Target, a putative endonuclease from Flavobacteriales: MKNYYVYIIKCSDKSYYVGITNNIERRIFEHQEGIDPYSYTFKRRPIELMFKKEFINVDQAIQFEKQLKGWSRKKKEAIINNQWDKLSELSKNNQDSSTGSE

Starting nanobody: QVQLVESGGGLVQAGGSLRLSCAASGRTSSIYYMGWFRQAPGKERDIVAAIRTSDGNTYYADSVKGRFTISRDNAKNTVYLQMNSLKPEDTAVYYCNALQKSGPYDDSEYSWGQGTQVTVSS

Predicted complex (target, then binder):
Amino acid sequence: MKNYYVYIIKCSDKSYYVGITNNIERRIFEHQEGIDPYSYTFKRRPIELMFKKEFINVDQAIQFEKQLKGWSRKKKEAIINNQWDKLSELSKNNQDSSTGSE
Amino acid sequence: QVQLVESGGGLVQAGGSLRLSCAASGRTSSIYYMGWFRQAPGKERDIVAAIRTSDGNTYYADSVKGRFTISRDNAKNTVYLQMNSLKPEDTAVYYCNALQKSGPYDDSEYSWGQGTQVTVSS
Repeated sequence: MKNYYVYIIKCSDKSYYVGITNNIERRIFEHQEGIDPYSYTFKRRPIELMFKKEFINVDQAIQFEKQLKGWSRKKKEAIINNQWDKLSELSKNNQDSSTGSE
Repeated sequence: QVQLVESGGGLVQAGGSLRLSCAASGRTSSIYYMGWFRQAPGKERDIVAAIRTSDGNTYYADSVKGRFTISRDNAKNTVYLQMNSLKPEDTAVYYCNALQKSGPYDDSEYSWGQGTQVTVSS
């Protein structure tokens, strides 16, 4: 049985990368070691794993990964800090994009 | 799984040329890129060159740009590394690798060859 992980890593330029994998240890190793020159993270190492969430159902993992990629920086930081209750408040603000004074 | 077989390594004088080949067999349809890494004695393995299968985009390490050329024969699932103007610092074991993507996202699997020795004498 394969489990899937949706994860967030923080890059050296302080940007966040959202990914999905069936082997989180291998994927983090690949990011850190610079094995994939075509990855977003290759020129932005070192990286740090900030969040992971395990799924048994691959479709649920894909849906969550797509949602997470579309979230603002503040929403991503909220789940990194285990502050899921703040997501509702952050979503009600039409200006919760990463467009400045954040 | 994908099996990778390298060939073309050897001993060459500085300034000379070698052409490495890497033939892929097995489940080749999911290969996302193929490439070459090298490891000199006492050093970490470093990327040398890569070619992405979808569009042929190439990547080269700065230390080999202008001297090495990676190419791919799609029909044979084979990549080549043409190494020109070789220097003693190019001495290393050269490994072919392939990255497969077999799932909907970021499901990846790396395959590695056994390596081929390249020795450049001064």

The site includes the target's Gly34–Phe42 loop, a neighboring helix bearing Arg26, Arg27 and Glu30, and a patch around Ile20 and Ile62. Numbering runs sequentially along each chain, without an antibody scheme. All structures and binding outcomes here are computed predictions, not experimental measurements. Each mutant is built on, and compared with, the baseline: the best design so far.

## Position 53

What does Thr53→Trp do at a CDR2 position with no steady target contact? The ranking is about level, so the baseline stays. Tryptophan finds no lasting partner either, though binder Asp107 gains a hydrogen bond to target Asn22.

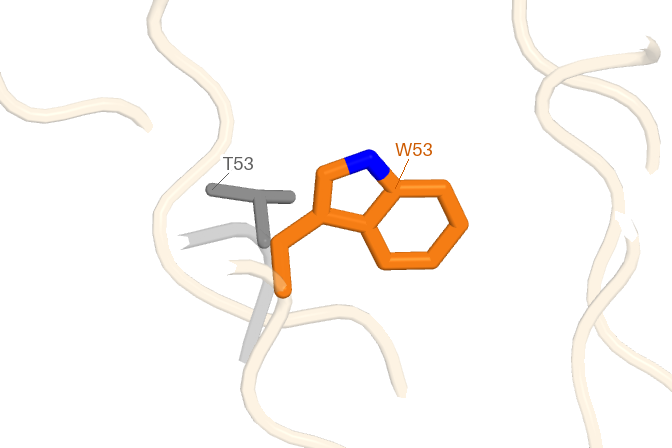
Thr53→Trp, with no target residue near enough to draw; close-ups show old side chains gray, new ones orange and target residues blue. The close-ups each come from a single predicted structure, whose polar contacts are dashed; some don't hold up in repeat predictions, and the text doesn't count them.

## Glutamate at 33

Tyr33 in CDR1 hydrogen-bonds to the target's Ile35 backbone and lies against Asp36, Pro37 and Tyr38. How does Tyr33→Glu fare? It ranks lower and is dropped. No reliable binding arrangement emerges; a negative charge may sit poorly beside target Asp36.

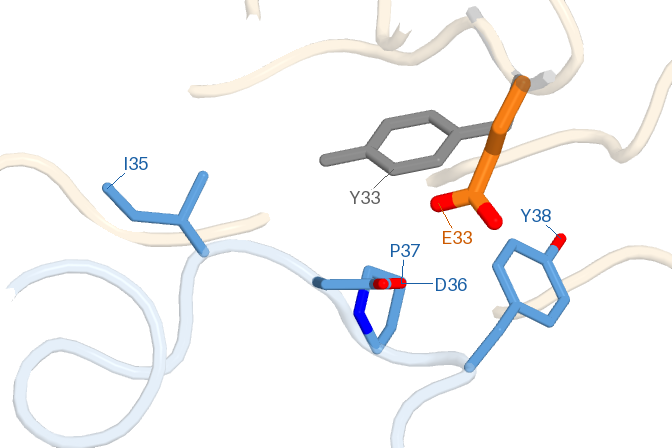
Tyr33→Glu, overlaid on the earlier pose, with target Ile35, Asp36, Pro37 and Tyr38.

## Valine at 33

And Tyr33→Val, replacing that same ring? Predicted affinity rises, making this the baseline. Valine touches only target Tyr38, but binder Tyr32, Ala50 and Leu99 gain contacts with target Asp36, Pro37 and Ile35, respectively. A small nonpolar residue may let the loop settle closer, even as binder Ser108 loses its bond to target Glu30.

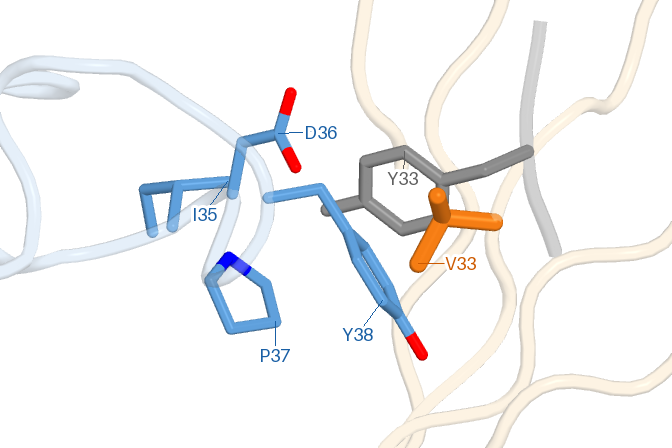
Tyr33→Val beside target Ile35, Asp36, Pro37 and Tyr38.

## Positions 57 and 110

Asn57 in CDR2 packs and hydrogen-bonds with target Tyr38, while Tyr110 in CDR3 rests on target Glu30. What follows from Asn57→Leu + Tyr110→Ser? The mutant outperforms in silico and is kept. Leucine retains the packing and a backbone hydrogen bond; serine only grazes target Glu30 and Ile35. Target Glu33 gains a salt bridge with binder Arg45 and is no longer near the like-charged binder Glu44. That may help, but neither change can be credited alone.

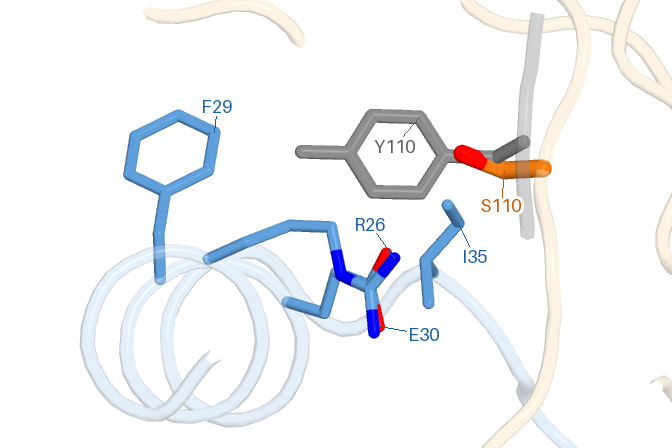
Tyr110→Ser near target Arg26, Phe29, Glu30 and Ile35.

## Proline 104 and serine 108

What about Pro104→Gly + Ser108→Val in CDR3, where proline leans on target Ile62 and serine brushes target Arg26, Arg27 and Glu30? Predicted affinity increases, and both carry forward. Glycine hardly reaches Ile62, but binder Tyr105 now packs there and on target Val58. Val108 lies against Arg27 and makes a backbone hydrogen bond with Arg26. Added flexibility, added packing or both could be responsible.

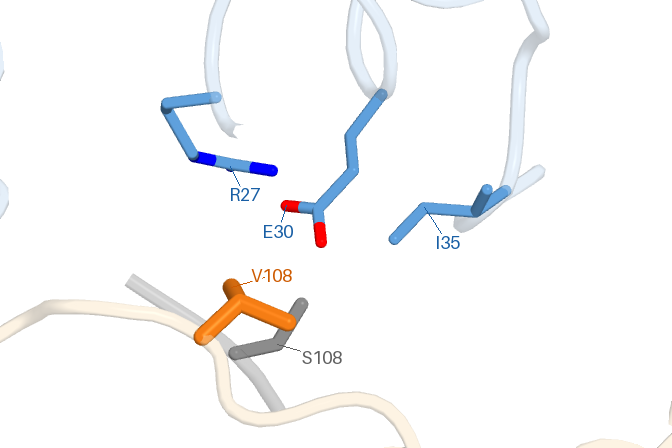
Ser108→Val with target Arg27, Glu30 and Ile35.

## Positions 97 and 105

In CDR3, Asn97 skims target Ile35, while Tyr105 contacts target Tyr4, Ile20, Val58 and Ile62 and hydrogen-bonds to Asn22. How does Asn97→Arg + Tyr105→Asp compare? It is far inferior by the score and is discarded. Arginine packs against Ile35, but aspartate holds nothing steadily, and salt bridges to target Glu33 and Arg27 vanish. Stripping the ring from a hydrophobic patch is a plausible cause, though untested alone.

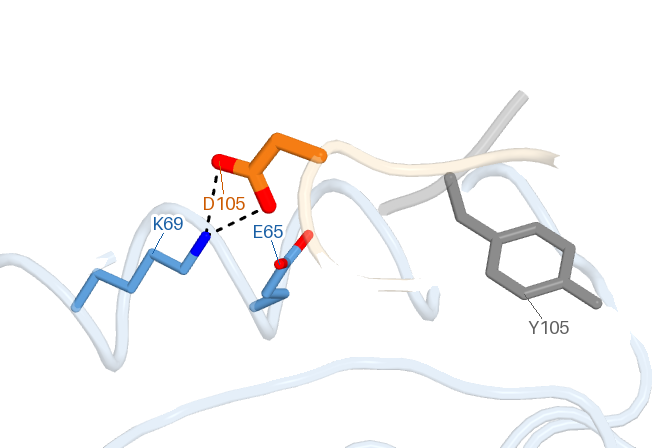
Tyr105→Asp, with the old binder overlaid on the new pose, and target Glu65 and Lys69.

## Position 99

Does Leu99→Ile matter, where CDR3 meets target Ile35 and Asp36? Predicted affinity hardly moves, and leucine stays. Isoleucine makes the same contacts, suggesting either shape fits.

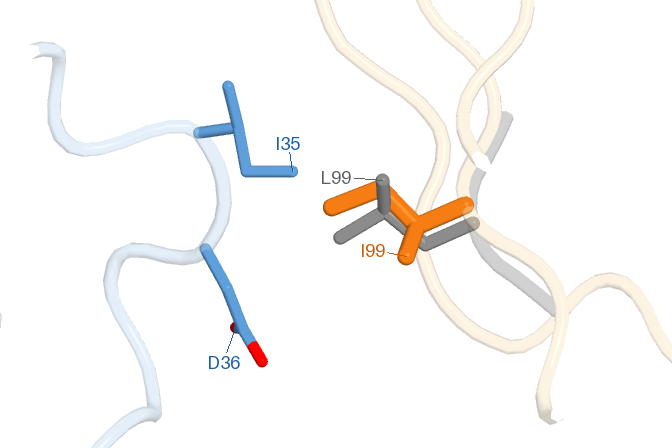
Leu99→Ile against target Ile35 and Asp36.

## Positions 59 and 107

Tyr59 in CDR2 covers target Pro37, Tyr38 and Phe42. Asp107 in CDR3 hydrogen-bonds to target Thr21 and the Asn22 backbone, and forms salt bridges with Arg26 and Arg27. What comes of Tyr59→Ile + Asp107→Pro? Predicted affinity falls steeply, so neither is kept. Isoleucine loses Phe42 and a backbone hydrogen bond with Tyr38; proline gives up the whole polar network, merely grazing target Ile20. Either loss could contribute.

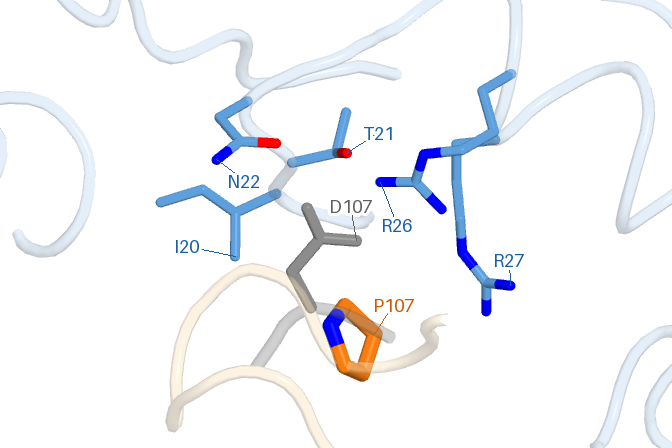
Asp107→Pro near target Ile20, Thr21, Asn22, Arg26 and Arg27.

## Position 50

Ala50 in CDR2 nestles against target Pro37 and Tyr38, with a backbone hydrogen bond to the latter. What does Ala50→Pro do? It underperforms in silico, leaving the baseline in place. Proline keeps that bond and Pro37, but packing against Tyr38 is lost both here and at binder Tyr59, as is binder Arg52's bond to it. The rigid ring may disturb the fit around Tyr38.

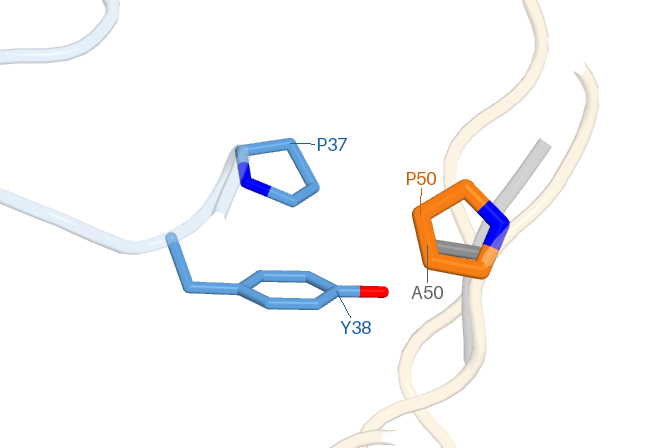
Ala50→Pro beside target Pro37 and Tyr38.

## Positions 33 and 50

Both Val33 and Ala50 touch target Tyr38, so what happens with Val33→Arg + Ala50→Met? The mutant ranks far lower and is set aside. The prediction yields no dependable pose. Two long side chains may crowd the loop, though their separate effects are unknown.

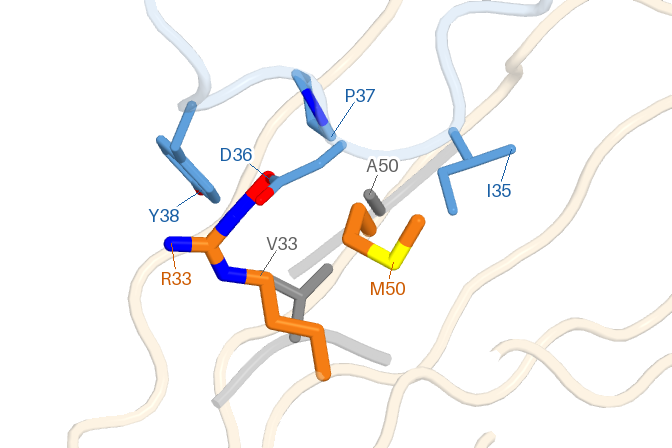
Val33→Arg + Ala50→Met with target Ile35, Asp36, Pro37 and Tyr38.

## Glycine 104 and valine 108

Gly104 scarcely meets target Ile62, and Val108 contacts target Arg26 and Arg27. Does Gly104→Arg + Val108→Thr shift the ranking? Not appreciably, so the baseline holds. Arginine packs against Ile62 and forms a salt bridge with target Asp59; threonine hydrogen-bonds to Arg27. These polar contacts may only repay the cost of shedding water.

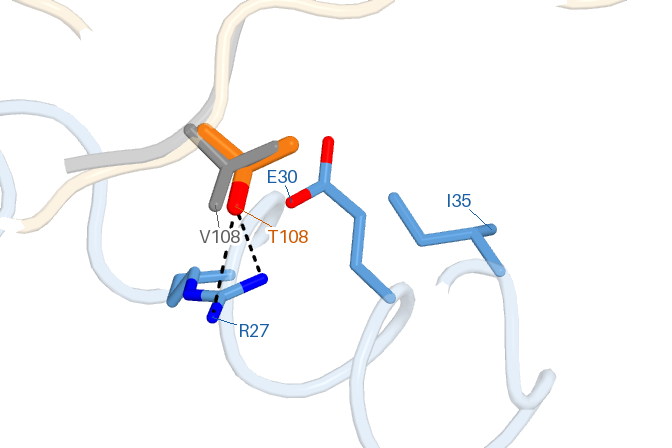
Val108→Thr near target Arg27, Glu30 and Ile35.

## Position 107

How does Asp107→Thr fare, given aspartate's bonds to target Thr21, Asn22, Arg26 and Arg27? Predicted affinity decreases, and aspartate stays. Threonine makes only glancing contacts. Like proline, it lacks the carboxylate that appears to hold this network together.

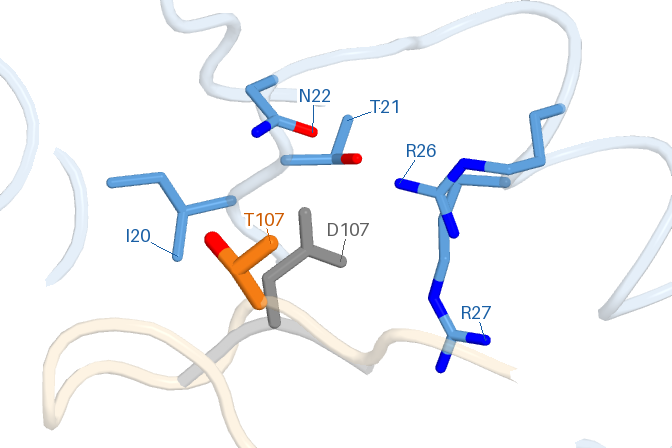
Asp107→Thr with target Ile20, Thr21, Asn22, Arg26 and Arg27.

## Position 97

What does Asn97→Leu do, where asparagine just brushes target Ile35? This mutant is superior by the score and becomes the baseline. Leucine packs against Ile35, a hydrophobic match that likely explains the gain, despite binder Asp107 losing its salt bridge to target Arg27.

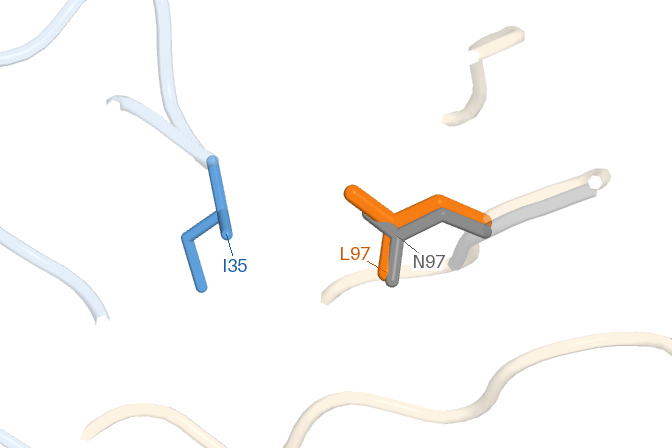
Asn97→Leu beside target Ile35.

## Position 100

Gln100 in CDR3 has no lasting target contact. Does Gln100→Glu register? The ranking is essentially unchanged, and glutamine remains. Glutamate also lacks a partner, probably leaving its charge in solvent.

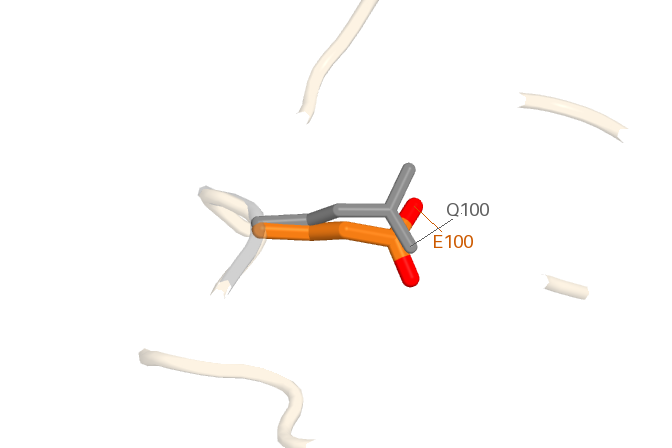
Gln100→Glu, with no target residue within drawing range.

## Position 99 beside Leu97

With Leu97 present, what does Leu99→Ile do to the packing against target Ile35 and Asp36? It again ranks about even and is not adopted. Both contacts persist, and a new salt bridge between binder Asp106 and target Lys69 brings no evident benefit.

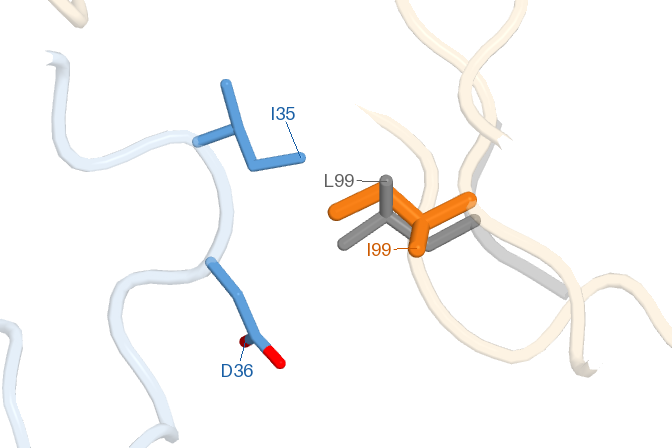
Leu99→Ile with target Ile35 and Asp36.

## Positions 52 and 110

Arg52 in CDR2 packs against target Tyr38 and shares a backbone hydrogen bond with it; Ser110 now hydrogen-bonds to target Glu30. What about Arg52→Glu + Ser110→Tyr? Predicted affinity falls sharply, and the pair is rejected. No trustworthy pose is found. Earlier designs accommodate Tyr110, which casts suspicion on the charge reversal without isolating it.

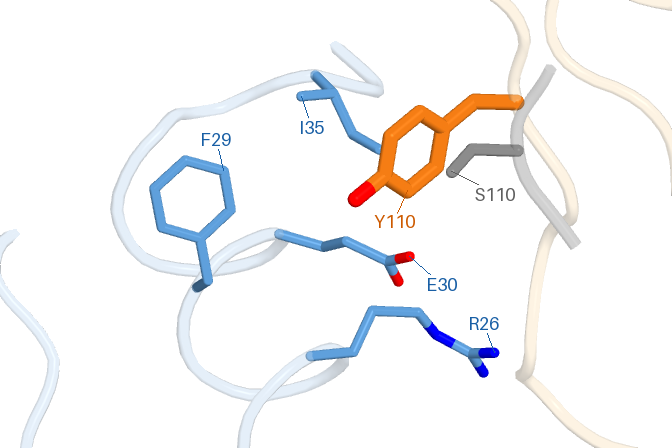
Ser110→Tyr near target Arg26, Phe29, Glu30 and Ile35.

## Positions 52 and 57

Arg52 and Leu57 each meet target Tyr38 through packing and a backbone hydrogen bond. How does Arg52→Lys + Leu57→Ile compare? It performs about equally in silico, so the baseline stands. Lysine keeps only the packing and isoleucine only the bond; similar chemistry apparently suffices.

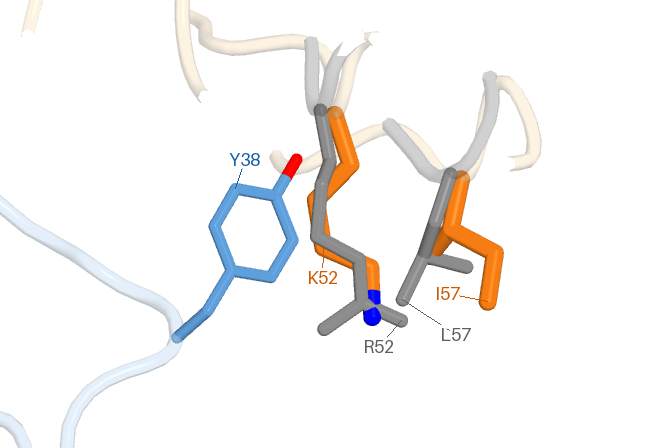
Arg52→Lys + Leu57→Ile around target Tyr38.

## What the target asks of a binder

The best design carries Tyr33→Val + Asn57→Leu + Asn97→Leu + Pro104→Gly + Ser108→Val + Tyr110→Ser. It ranks far higher than the start, with moderate confidence in its predicted interface.

Final nanobody: QVQLVESGGGLVQAGGSLRLSCAASGRTSSIYVMGWFRQAPGKERDIVAAIRTSDGLTYYADSVKGRFTISRDNAKNTVYLQMNSLKPEDTAVYYCLALQKSGGYDDVESSWGQGTQVTVSS

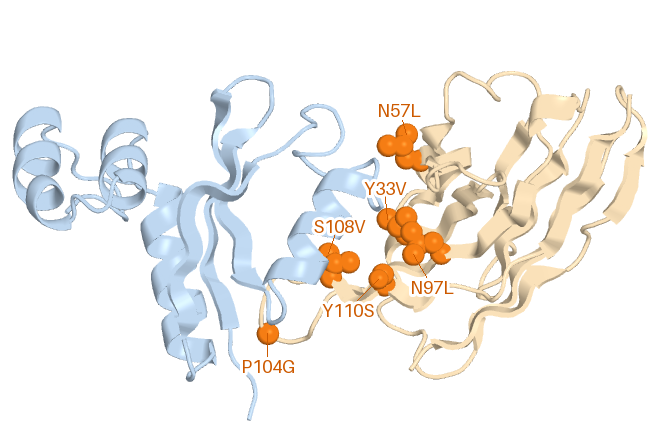
The final complex, target pale blue and binder pale orange, with side chains that differ from the start as orange spheres.

The predictions favor enclosing the target's Ile35–Tyr38 stretch. Around its Pro37 and Tyr38, the binder offers small Val33 and Ala50, a long positive residue at 52, an aliphatic one at 57 and aromatic Tyr59. The target's Ile35 suits hydrophobic partners: binder Leu97, and leucine or isoleucine at 99.

In CDR3, the predictions favor Tyr105 on the target's Ile20–Ile62 patch and a carboxylate at 107 facing target Thr21, Asn22 and Arg26. Support for positions 52, 57, 59 and 105, like that for Gly104, Val108 and Ser110, comes only from paired changes.

They disfavor glutamate at 33, proline at 50 and removing the charge at 107. Paired changes also warn against bulk at 33 and 50 together, and against acids at 52 or 105. The changes tried away from the interface, at 53 and 100, offer no predicted gain.